The target is Pcc1, an archaeal protein annotated as a transcription factor: MGLSSEKEKLGIEFTFKLSLPSKRHAEIVYKAIKPETLTPPSYRSRASISMENTTITLKITATDFTSLRAAVNSFLKLLKVSKELIDNLKR

The starting binder is an antibody Fv, with a heavy and a light variable domain: VH: EVQLVESGGGLVQPGGSLRLSCAASGFTYTRNLNHWVRQAPGKGLEWLGEIDLYNGNTDYADSVKGRFTISADTSKNTAYLQMNSLRAEDTAVYYCARNRYGKPFQGFAYWGQGTLVTVSS VL: DIQMTQSPSSLSASVGDRVTITCRASQDIFSFLAWYQQKPGKAPKLLIYSASSLQSGVPSRFSGSGSGTDFTLTISSLQPEDFATYYCQQVLDLPLTFGQGTKVEIK

Here is the predicted structure of the unmutated complex.
């Protein structure tokens, strides 16, 4: 029962930090990306996102390097899209 | 001291095959990304492919896909590059390289000395 | 595929000069860029990772800057041992790709 999970190796981890021009921009990006961290692109990876002031921190863990690279690339694409949407918003 | 040592280079005819070895020693963790990079005489560096030593997954540059195969024997701390259907343009020094453990996006901190492959009639 | 273009292809400089080498990516690679030094007959040596982080054991006269698509390696005061070819490499997406290299020669 769970022997392999108790001895499971440390996950391979990647941390990405992004500083936005304002707290409002950071909140918009955070809210756009947070739901995607709940359903990551692969079951071999996990993601979490946090926000402090104007800085967003994305943490991704995976069971191997190829899964990590795939997940990182997927989330970086989401970040690009999120920034483009913010740049196009008018209020 | 950590070390990567390539071996198996030499002279081979066009259309021939050759297997290179990359022996790793002194690493605390043996499960890492292992890369192959070549450099033709007087030319720049070309990434050829990688193997993920956690799961055996490989990926290749288009220039060698289908002709070259990367494998590893983790019990021997050795990675391999099997080169088939060799061409004159495959003449190069072949390096193996590794990232620092757990840092796949920080480039290659460890390199072997290289082994020369010459493909000539 | 992400193409990396270095400039210049070669340069001549005197000991003590400030040397600047540029690298341009064909698409946004954020800060996923490494710089290498290679001397004749030797394997490449990692100088800079993550665009601006100095690798352990590398002299502080080397520095990196940039993000997105435009990156720079600077040698603040060129030394005789800095004669080499320098390569940038994007490390974000497969296939990993190097710039074509910049050869630094002494006048």
């Amino acid at each position: 029962m769970g022997l392999s999970s108790e001895k499971e190796k440390l996950g391979i981890e990647f941390t990405f930090k992004l500083s936005l021009p304002s707290k409002r921009h950071a909140e918009i990006v955070y809210k756009a990306i947070k739901p995607e961290t709940l359903t990551p692109p692969s079951y071999r990876s996990r993601a979490s996102i946090s926000m402090e002031n104007t800085t967003i921190t994305l943490k991704i863990t995976a069971t191997d390097f190829t899964s990590l690279r795939a997940a990182v690339n997927s989330f970086l694409k989401l970040l690009k899209v999120s920034k483009e949407l913010i740049d196009n918003l008018k209020r | 001291e950590v070390q990567l040592v390539e071996s198996g280079g030499g002279l081979v005819q066009p259309g021939g095959s050759l297997r290179l070895s990359c022996a790793a020693s002194g690493f605390t963790y043996t499960r890492n990304l292992n890369h192959w990079v070549r450099q033709a005489p007087g030319k720049g560096l070309e990434w050829l492919g990688e193997i993920d030593l956690y799961n055996g997954n490989t990926d290749y540059a288009d220039s060698v896909k289908g002709r070259f195969t990367i494998s590893a024997d983790t019990s021997k701390n050795t990675a391999y590059l099997q080169m088939n259907s060799l061409r004159a343009e495959d003449t190069a020094v072949y390096y193996c390289a590794r990232n620092r453990y757990g840092k796949p996006f920080q480039g290659f901190a460890y390199w072997g000395q290289g082994t020369l492959v010459t493909v000539s009639s | 595929d992400i193409q990396m273009t270095q400039s210049p292809s070669s340069l001549s400089a005197s000991v003590g000069d400030r040397v600047t080498i540029t690298c341009r990516a064909s698409q946004d690679i954020f800060s996923f860029l490494a710089w290498y030094q290679q001397k004749p007959g030797k394997a490449p040596k990692l100088l800079i990772y993550s665009a601006s982080s100095l690798q352990s054991g590398v002299p502080s006269r080397f520095s990196g800057s940039g993000s997105g698509t435009d990156f720079t390696l600077t040698i603040s005061s060129l030394q005789p041992e800095d004669f080499a070819t320098y390569y940038c490499q994007q490390v974000l997406d497969l296939p990993l790709t190097f710039g074509q290299g910049t050869k630094v020669e002494i006048k």

Residues are numbered sequentially along each chain, not by an antibody convention. Every structure here is a model, and every change in binding comes from computation rather than experiment.

The site on the target combines a helical face, running from F65 to K80, with the strand residues I12, F14, F16 and L18. Loop residues such as E8, K9 and D64 lie around the edge. At the start, the heavy chain gathers around target D64, F65 and T66, and heavy F105 reaches across to target F14, L68, R69 and V72. Light F30 and F32 cover target F16 and L76. We compare each mutant with the template, the best design so far, which to begin with is this starting antibody.

We begin with heavy N32H and heavy D52S, which together score far below the template. In the template, heavy N32 in CDR-H1 only grazes target F65. Heavy D52 in CDR-H2 is much more involved: it rests against target F65 and T66, hydrogen bonds to their backbone, and also bonds to the T66 side chain. The mutant yields no reliable model of the complex, so we have no new contacts to inspect, and this pair cannot tell us which mutation is responsible.

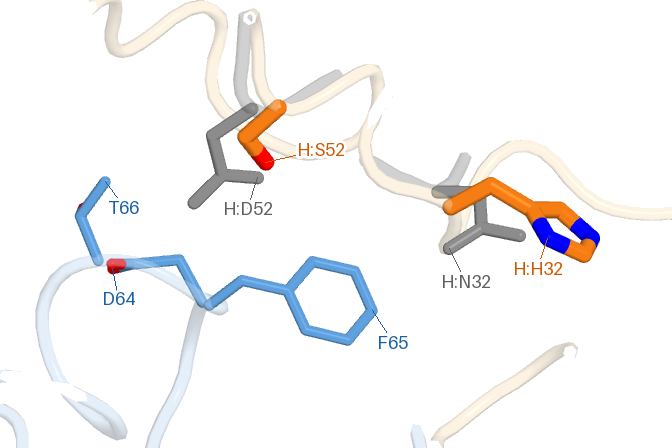
Heavy D52S and N32H are overlaid on the template's pose near target D64, F65 and T66, with old side chains in gray, new ones in orange and target residues in blue. These views use one predicted model apiece and draw its polar contacts as dashes; the description keeps to bonds found in a majority of the models.

Now take heavy D52S alone. It is predicted to be very harmful, and again the binder finds no convincing placement. Serine removes a negative charge close to target D64, which might look attractive. But a carboxylate can accept hydrogen bonds from backbone amides where a helix begins, and the short serine is probably a poor substitute in that role.

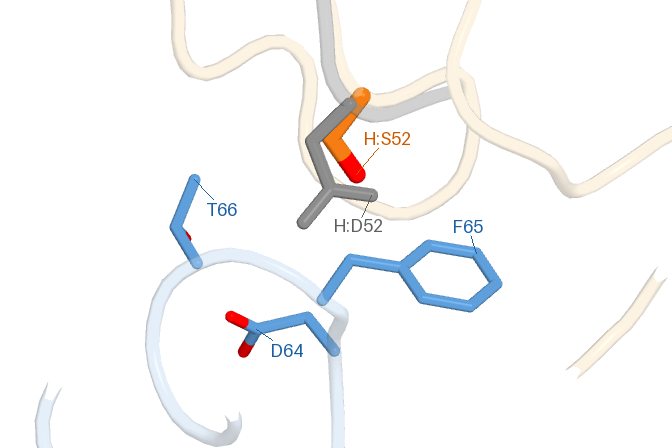
Heavy D52S is overlaid on the template's pose beside target D64, F65 and T66.

The next mutant pairs heavy Y54K with light L92F, and it ranks about level with the template. Heavy Y54 lies against target I12, D64 and F65, whereas the lysine only brushes target E8. Heavy D52 also loses its packing and side-chain hydrogen bond with target T66. Meanwhile, light F92 in CDR-L3 keeps the backbone hydrogen bond to target N73 and adds packing on N73 and K77, and light F32 picks up target V72. Gains on the light chain may offset losses on the heavy chain. We keep neither mutation.

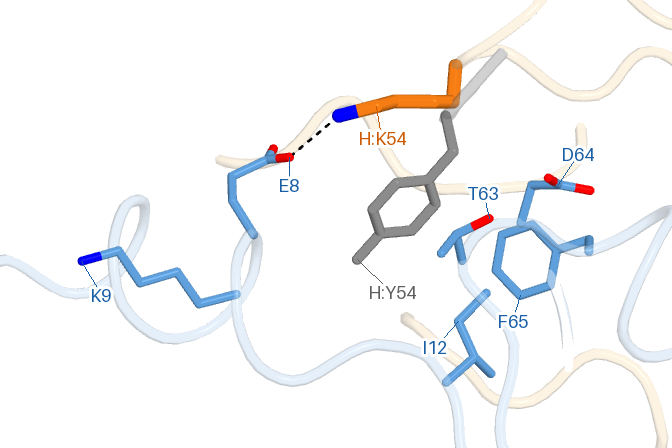
Heavy Y54K is shown with target E8, I12, D64 and F65.

Heavy Y54R, by itself, is expected to reduce affinity sharply. No trustworthy pose emerges, so we can only infer that arginine fails to replace the tyrosine ring against target I12 and F65. Lysine gives up those contacts too, but it comes with a light-chain mutation that may compensate. We cannot separate that from a real difference between the two basic side chains.

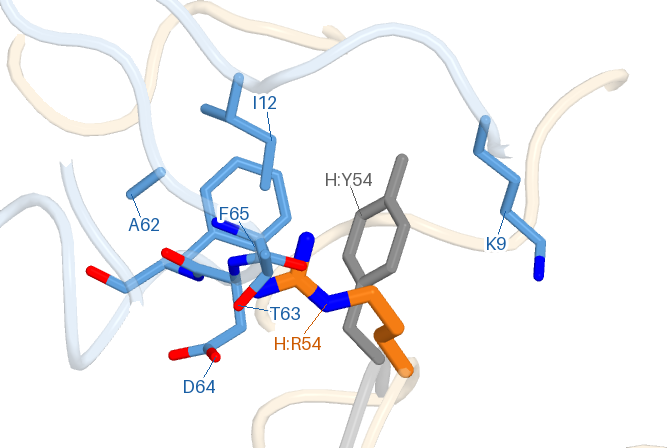
Heavy Y54R is overlaid on the template's pose near target I12, D64 and F65.

Next come heavy R31S, heavy E50D and light D28G, a combination that ranks far worse. In the template, heavy R31 leans on target K9, heavy E50 forms a salt bridge with target R69, and light D28 meets target K80. Every replacement is shorter, so each could fall short of its partner, and glycine may also loosen the loop. With no dependable structure, the blame remains shared.

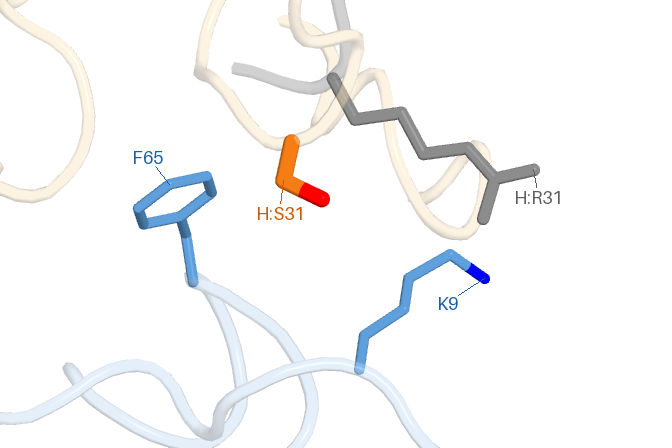
Heavy R31S is overlaid on the template's pose with target K9 and F65.

Heavy N57K with heavy P104I is predicted to be helpful. In CDR-H2, the lysine sits against target T66, as the asparagine does. In CDR-H3, the isoleucine keeps the proline's contacts with target F65 and L68 and extends to R69. Further away, heavy R31 gains target F65, light F30 gains target L79, and light D28 forms a salt bridge with target K83, though heavy D52 loses packing on target T66. A branched hydrophobic side chain filling space along the helix is a plausible explanation, but neither mutation is tested alone. Both enter the template.

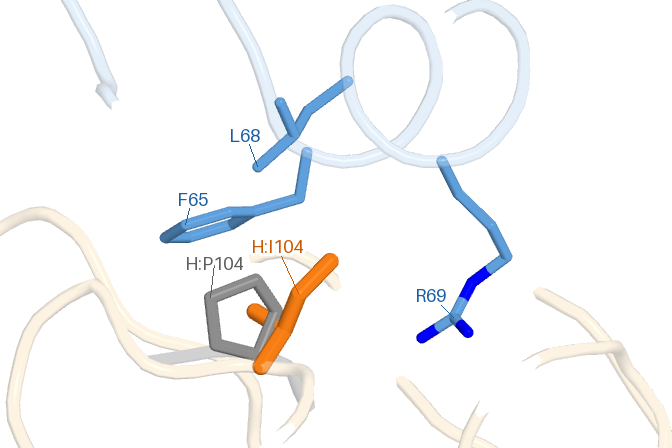
Heavy P104I is shown against target F65, L68 and R69.

On that background, heavy N99F scores above the template. The asparagine has no consistent target contact, and even the phenylalanine makes only a glancing one with target R69. The notable gains are among its CDR-H3 neighbors: heavy Y101 now packs against target F65, and the backbone of heavy I104 hydrogen bonds to target R69. The heavy D52 bond to the target F65 backbone and the light D28 salt bridge disappear. The ring may act indirectly, by supporting a useful loop shape. We carry it forward.

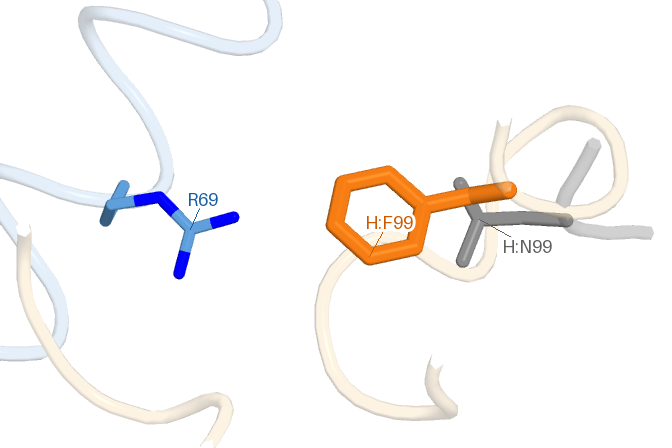
Heavy N99F is shown near target R69.

Heavy N32L together with light L94I is expected to hurt. Locally, little changes: heavy position 32 still skims target F65, and light position 94 still lies against target R69. However, that arginine loses its hydrogen bonds to the backbones of heavy I104, light V91 and light L92. It gains a salt bridge with heavy E50, a contact that the current template lacks. The exchange appears to be a poor one, though we cannot say which mutation causes it.

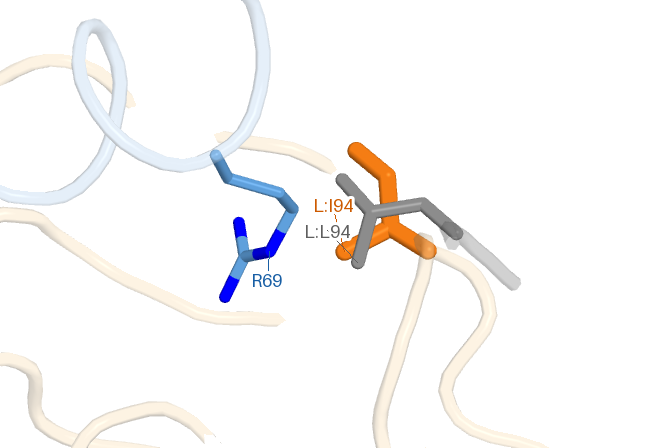
Light L94I is shown beside target R69.

With light F32W, in CDR-L1, the design ranks worse. The tryptophan retains the phenylalanine's contacts with target F14, F16 and L76 and adds V72, and heavy D52 regains packing on target T66. Yet light D28 loses both its packing and its backbone hydrogen bond with target K80, and heavy R31 leaves target F65. The larger ring may shift how the antibody sits, so that a local gain costs contacts elsewhere.

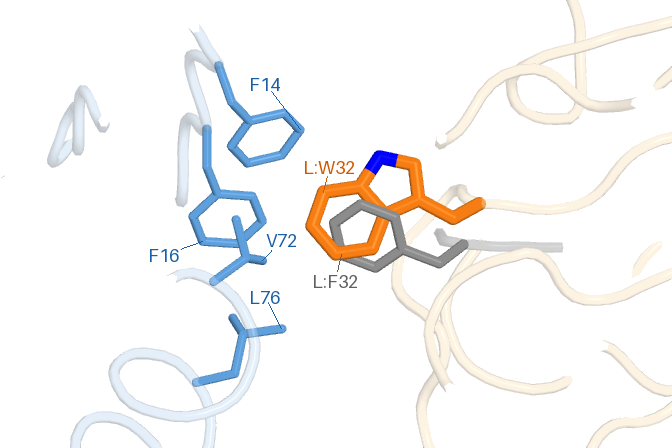
Light F32W is shown among target F14, F16, V72 and L76.

We turn to heavy R31I plus heavy I104F, which score far below the template. By now, heavy R31 packs against target I12 and F65 and hydrogen bonds to the backbone of target T63, something an isoleucine side chain cannot do. Heavy I104 fits against target F65, L68 and R69, where a rigid ring might be too bulky. Either could matter, and no credible pose is available to decide.

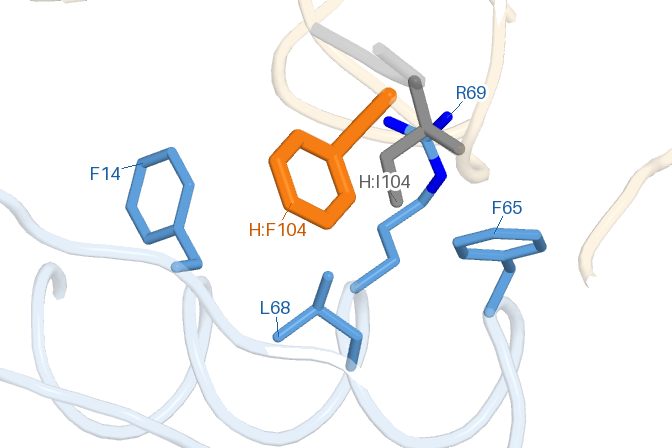
Heavy I104F is overlaid on the template's pose with target F14, F65, L68 and R69.

Light L94Y is predicted to be harmless, with no clear benefit. Tyrosine lies against target R69 just as leucine does, while light L96 gains contact with that arginine and heavy D52 with target T66. The position evidently has room for a ring, but the template stays as it is.

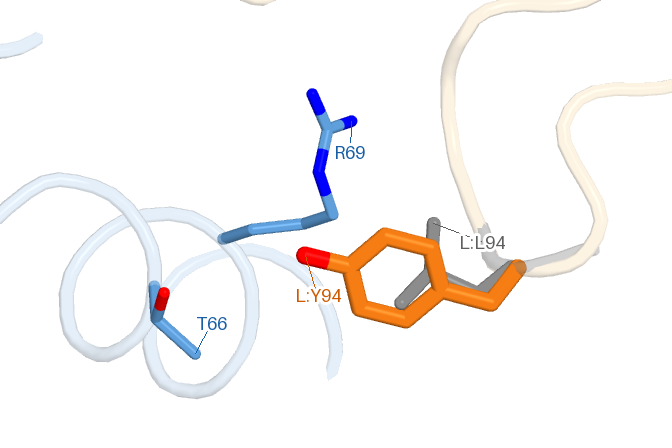
Light L94Y is shown with target T66 and R69.

The combination of heavy G102Y and heavy F105W is expected to hurt badly. Heavy G102 has only a faint contact with target F65, while heavy F105 nestles against target F14, R69 and V72. Both mutations add bulk to CDR-H3, and losing glycine also restricts the backbone. Crowding is a reasonable guess, but the modelled complex is too uncertain to confirm it.

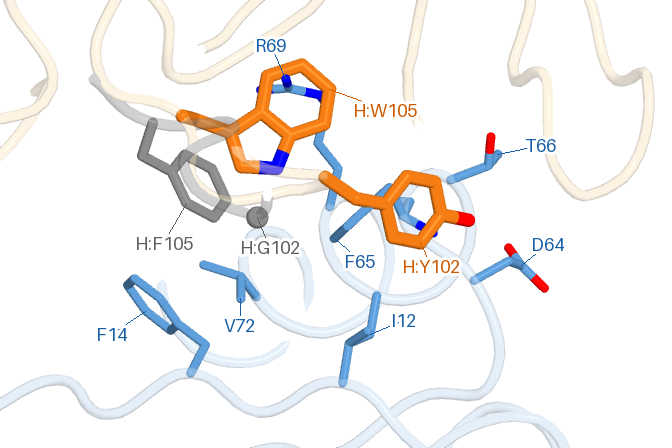
Heavy F105W and G102Y are overlaid on the template's pose near target F14, F65, R69 and V72.

Heavy L33F with heavy I104L ranks far worse. The leucine at heavy 104 touches the same target residues as isoleucine, F65, L68 and R69, but the backbone hydrogen bond to R69 is gone. The phenylalanine at heavy 33 keeps target F65 and now also presses on R69. That arginine loses the backbones of light V91 and L92 and pairs with heavy E50, while heavy Y101 lets go of target F65. We saw the same exchange with heavy N32L and light L94I, which suggests that the backbone bonds are worth more than the salt bridge.

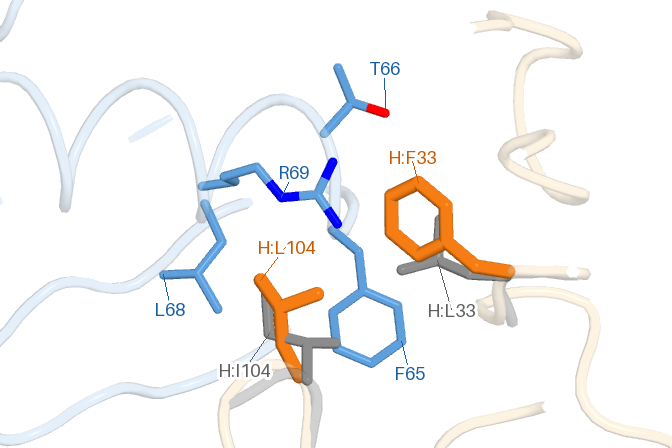
Heavy I104L and L33F are shown around target F65, L68 and R69.

Now consider light D28Y, light F30W and light L94Y. Together they are expected to enhance affinity. Light Y28 rests on target K80, although the aspartate's backbone hydrogen bond is lost. Light W30 keeps target F16, L76, L79 and K80 and reaches on to L18. Light Y94 stays against target R69, and heavy K57 ends up near the like charge of target R44. Since light L94Y alone makes little difference, the gain probably comes from the CDR-L1 pair, whose broad rings suit this hydrophobic patch and the lysine's aliphatic stem. All three join the template.

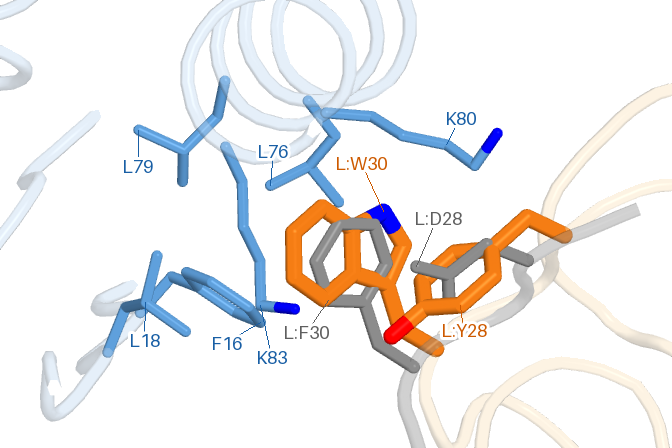
Light F30W and D28Y are shown with target F16, L18, L76, L79 and K80.

Heavy T30I with heavy D52Y scores below this template. Heavy T30 hydrogen bonds to target E8, whereas the isoleucine makes no lasting contact. Heavy Y52 packs against target D64 and F65 but gives up the aspartate's hydrogen bonds to T66. Nearby, heavy Y54 and N55 lose target D64, and heavy R31 loses target I12. As with serine, removing the charge at heavy 52 does not appear to repay the lost bonds, though here heavy T30I may share the cost.

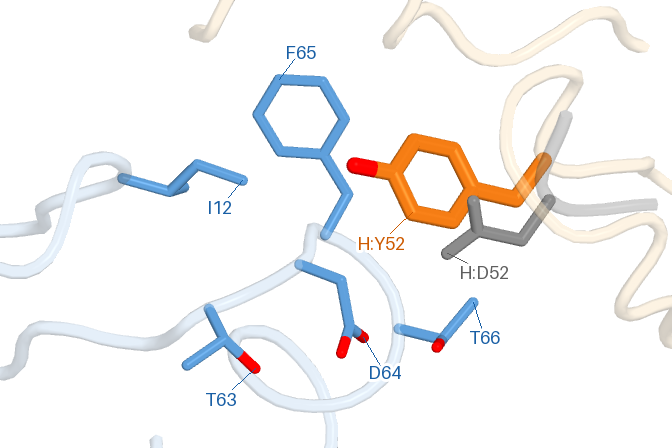
Heavy D52Y is shown with target D64, F65 and T66.

The best design overall therefore carries heavy N57K, N99F and P104I, along with light D28Y, F30W and L94Y. It ranks far better than the starting antibody, and its interface is modelled with confidence.

Here is its sequence: VH: EVQLVESGGGLVQPGGSLRLSCAASGFTYTRNLNHWVRQAPGKGLEWLGEIDLYNGKTDYADSVKGRFTISADTSKNTAYLQMNSLRAEDTAVYYCARFRYGKIFQGFAYWGQGTLVTVSS VL: DIQMTQSPSSLSASVGDRVTITCRASQYIWSFLAWYQQKPGKAPKLLIYSASSLQSGVPSRFSGSGSGTDFTLTISSLQPEDFATYYCQQVLDYPLTFGQGTKVEIK

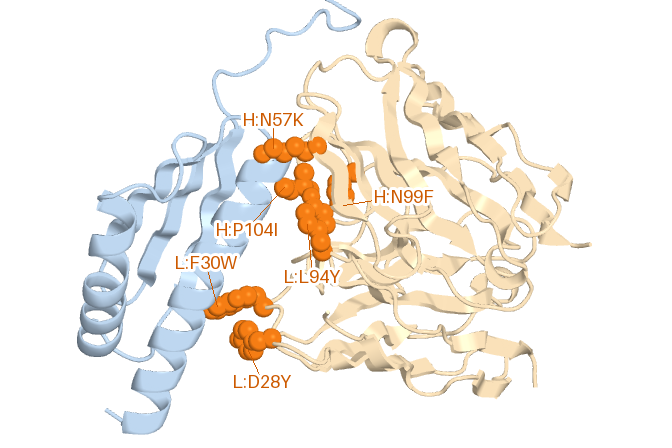
The final complex is shown with the target in pale blue, the binder in pale orange and side chains that differ from the start as orange spheres.

So what does this target want? The predictions favor hydrophobic coverage of its helix and strands, with side chains of the right size. That means isoleucine at heavy 104 against target F65 and L68, and phenylalanines at heavy 105 and light 32 around target F14, with another at heavy 99, probably supporting the loop. Toward target L18 and K80, they favor larger rings, tryptophan at light 30 and tyrosine at light 28, as a pair. Light 94 accepts leucine or tyrosine.

They also favor keeping the polar anchors: aspartate at heavy 52 for target T66, and the backbones of heavy 104, light 91 and light 92 for target R69. Heavy T30, R31 and Y54 are safest left in place. The changes to avoid are serine at heavy 52, arginine at heavy 54, tryptophan at light 32, and combinations that add bulk to heavy 102 through 105 or draw target R69 away from its backbone partners.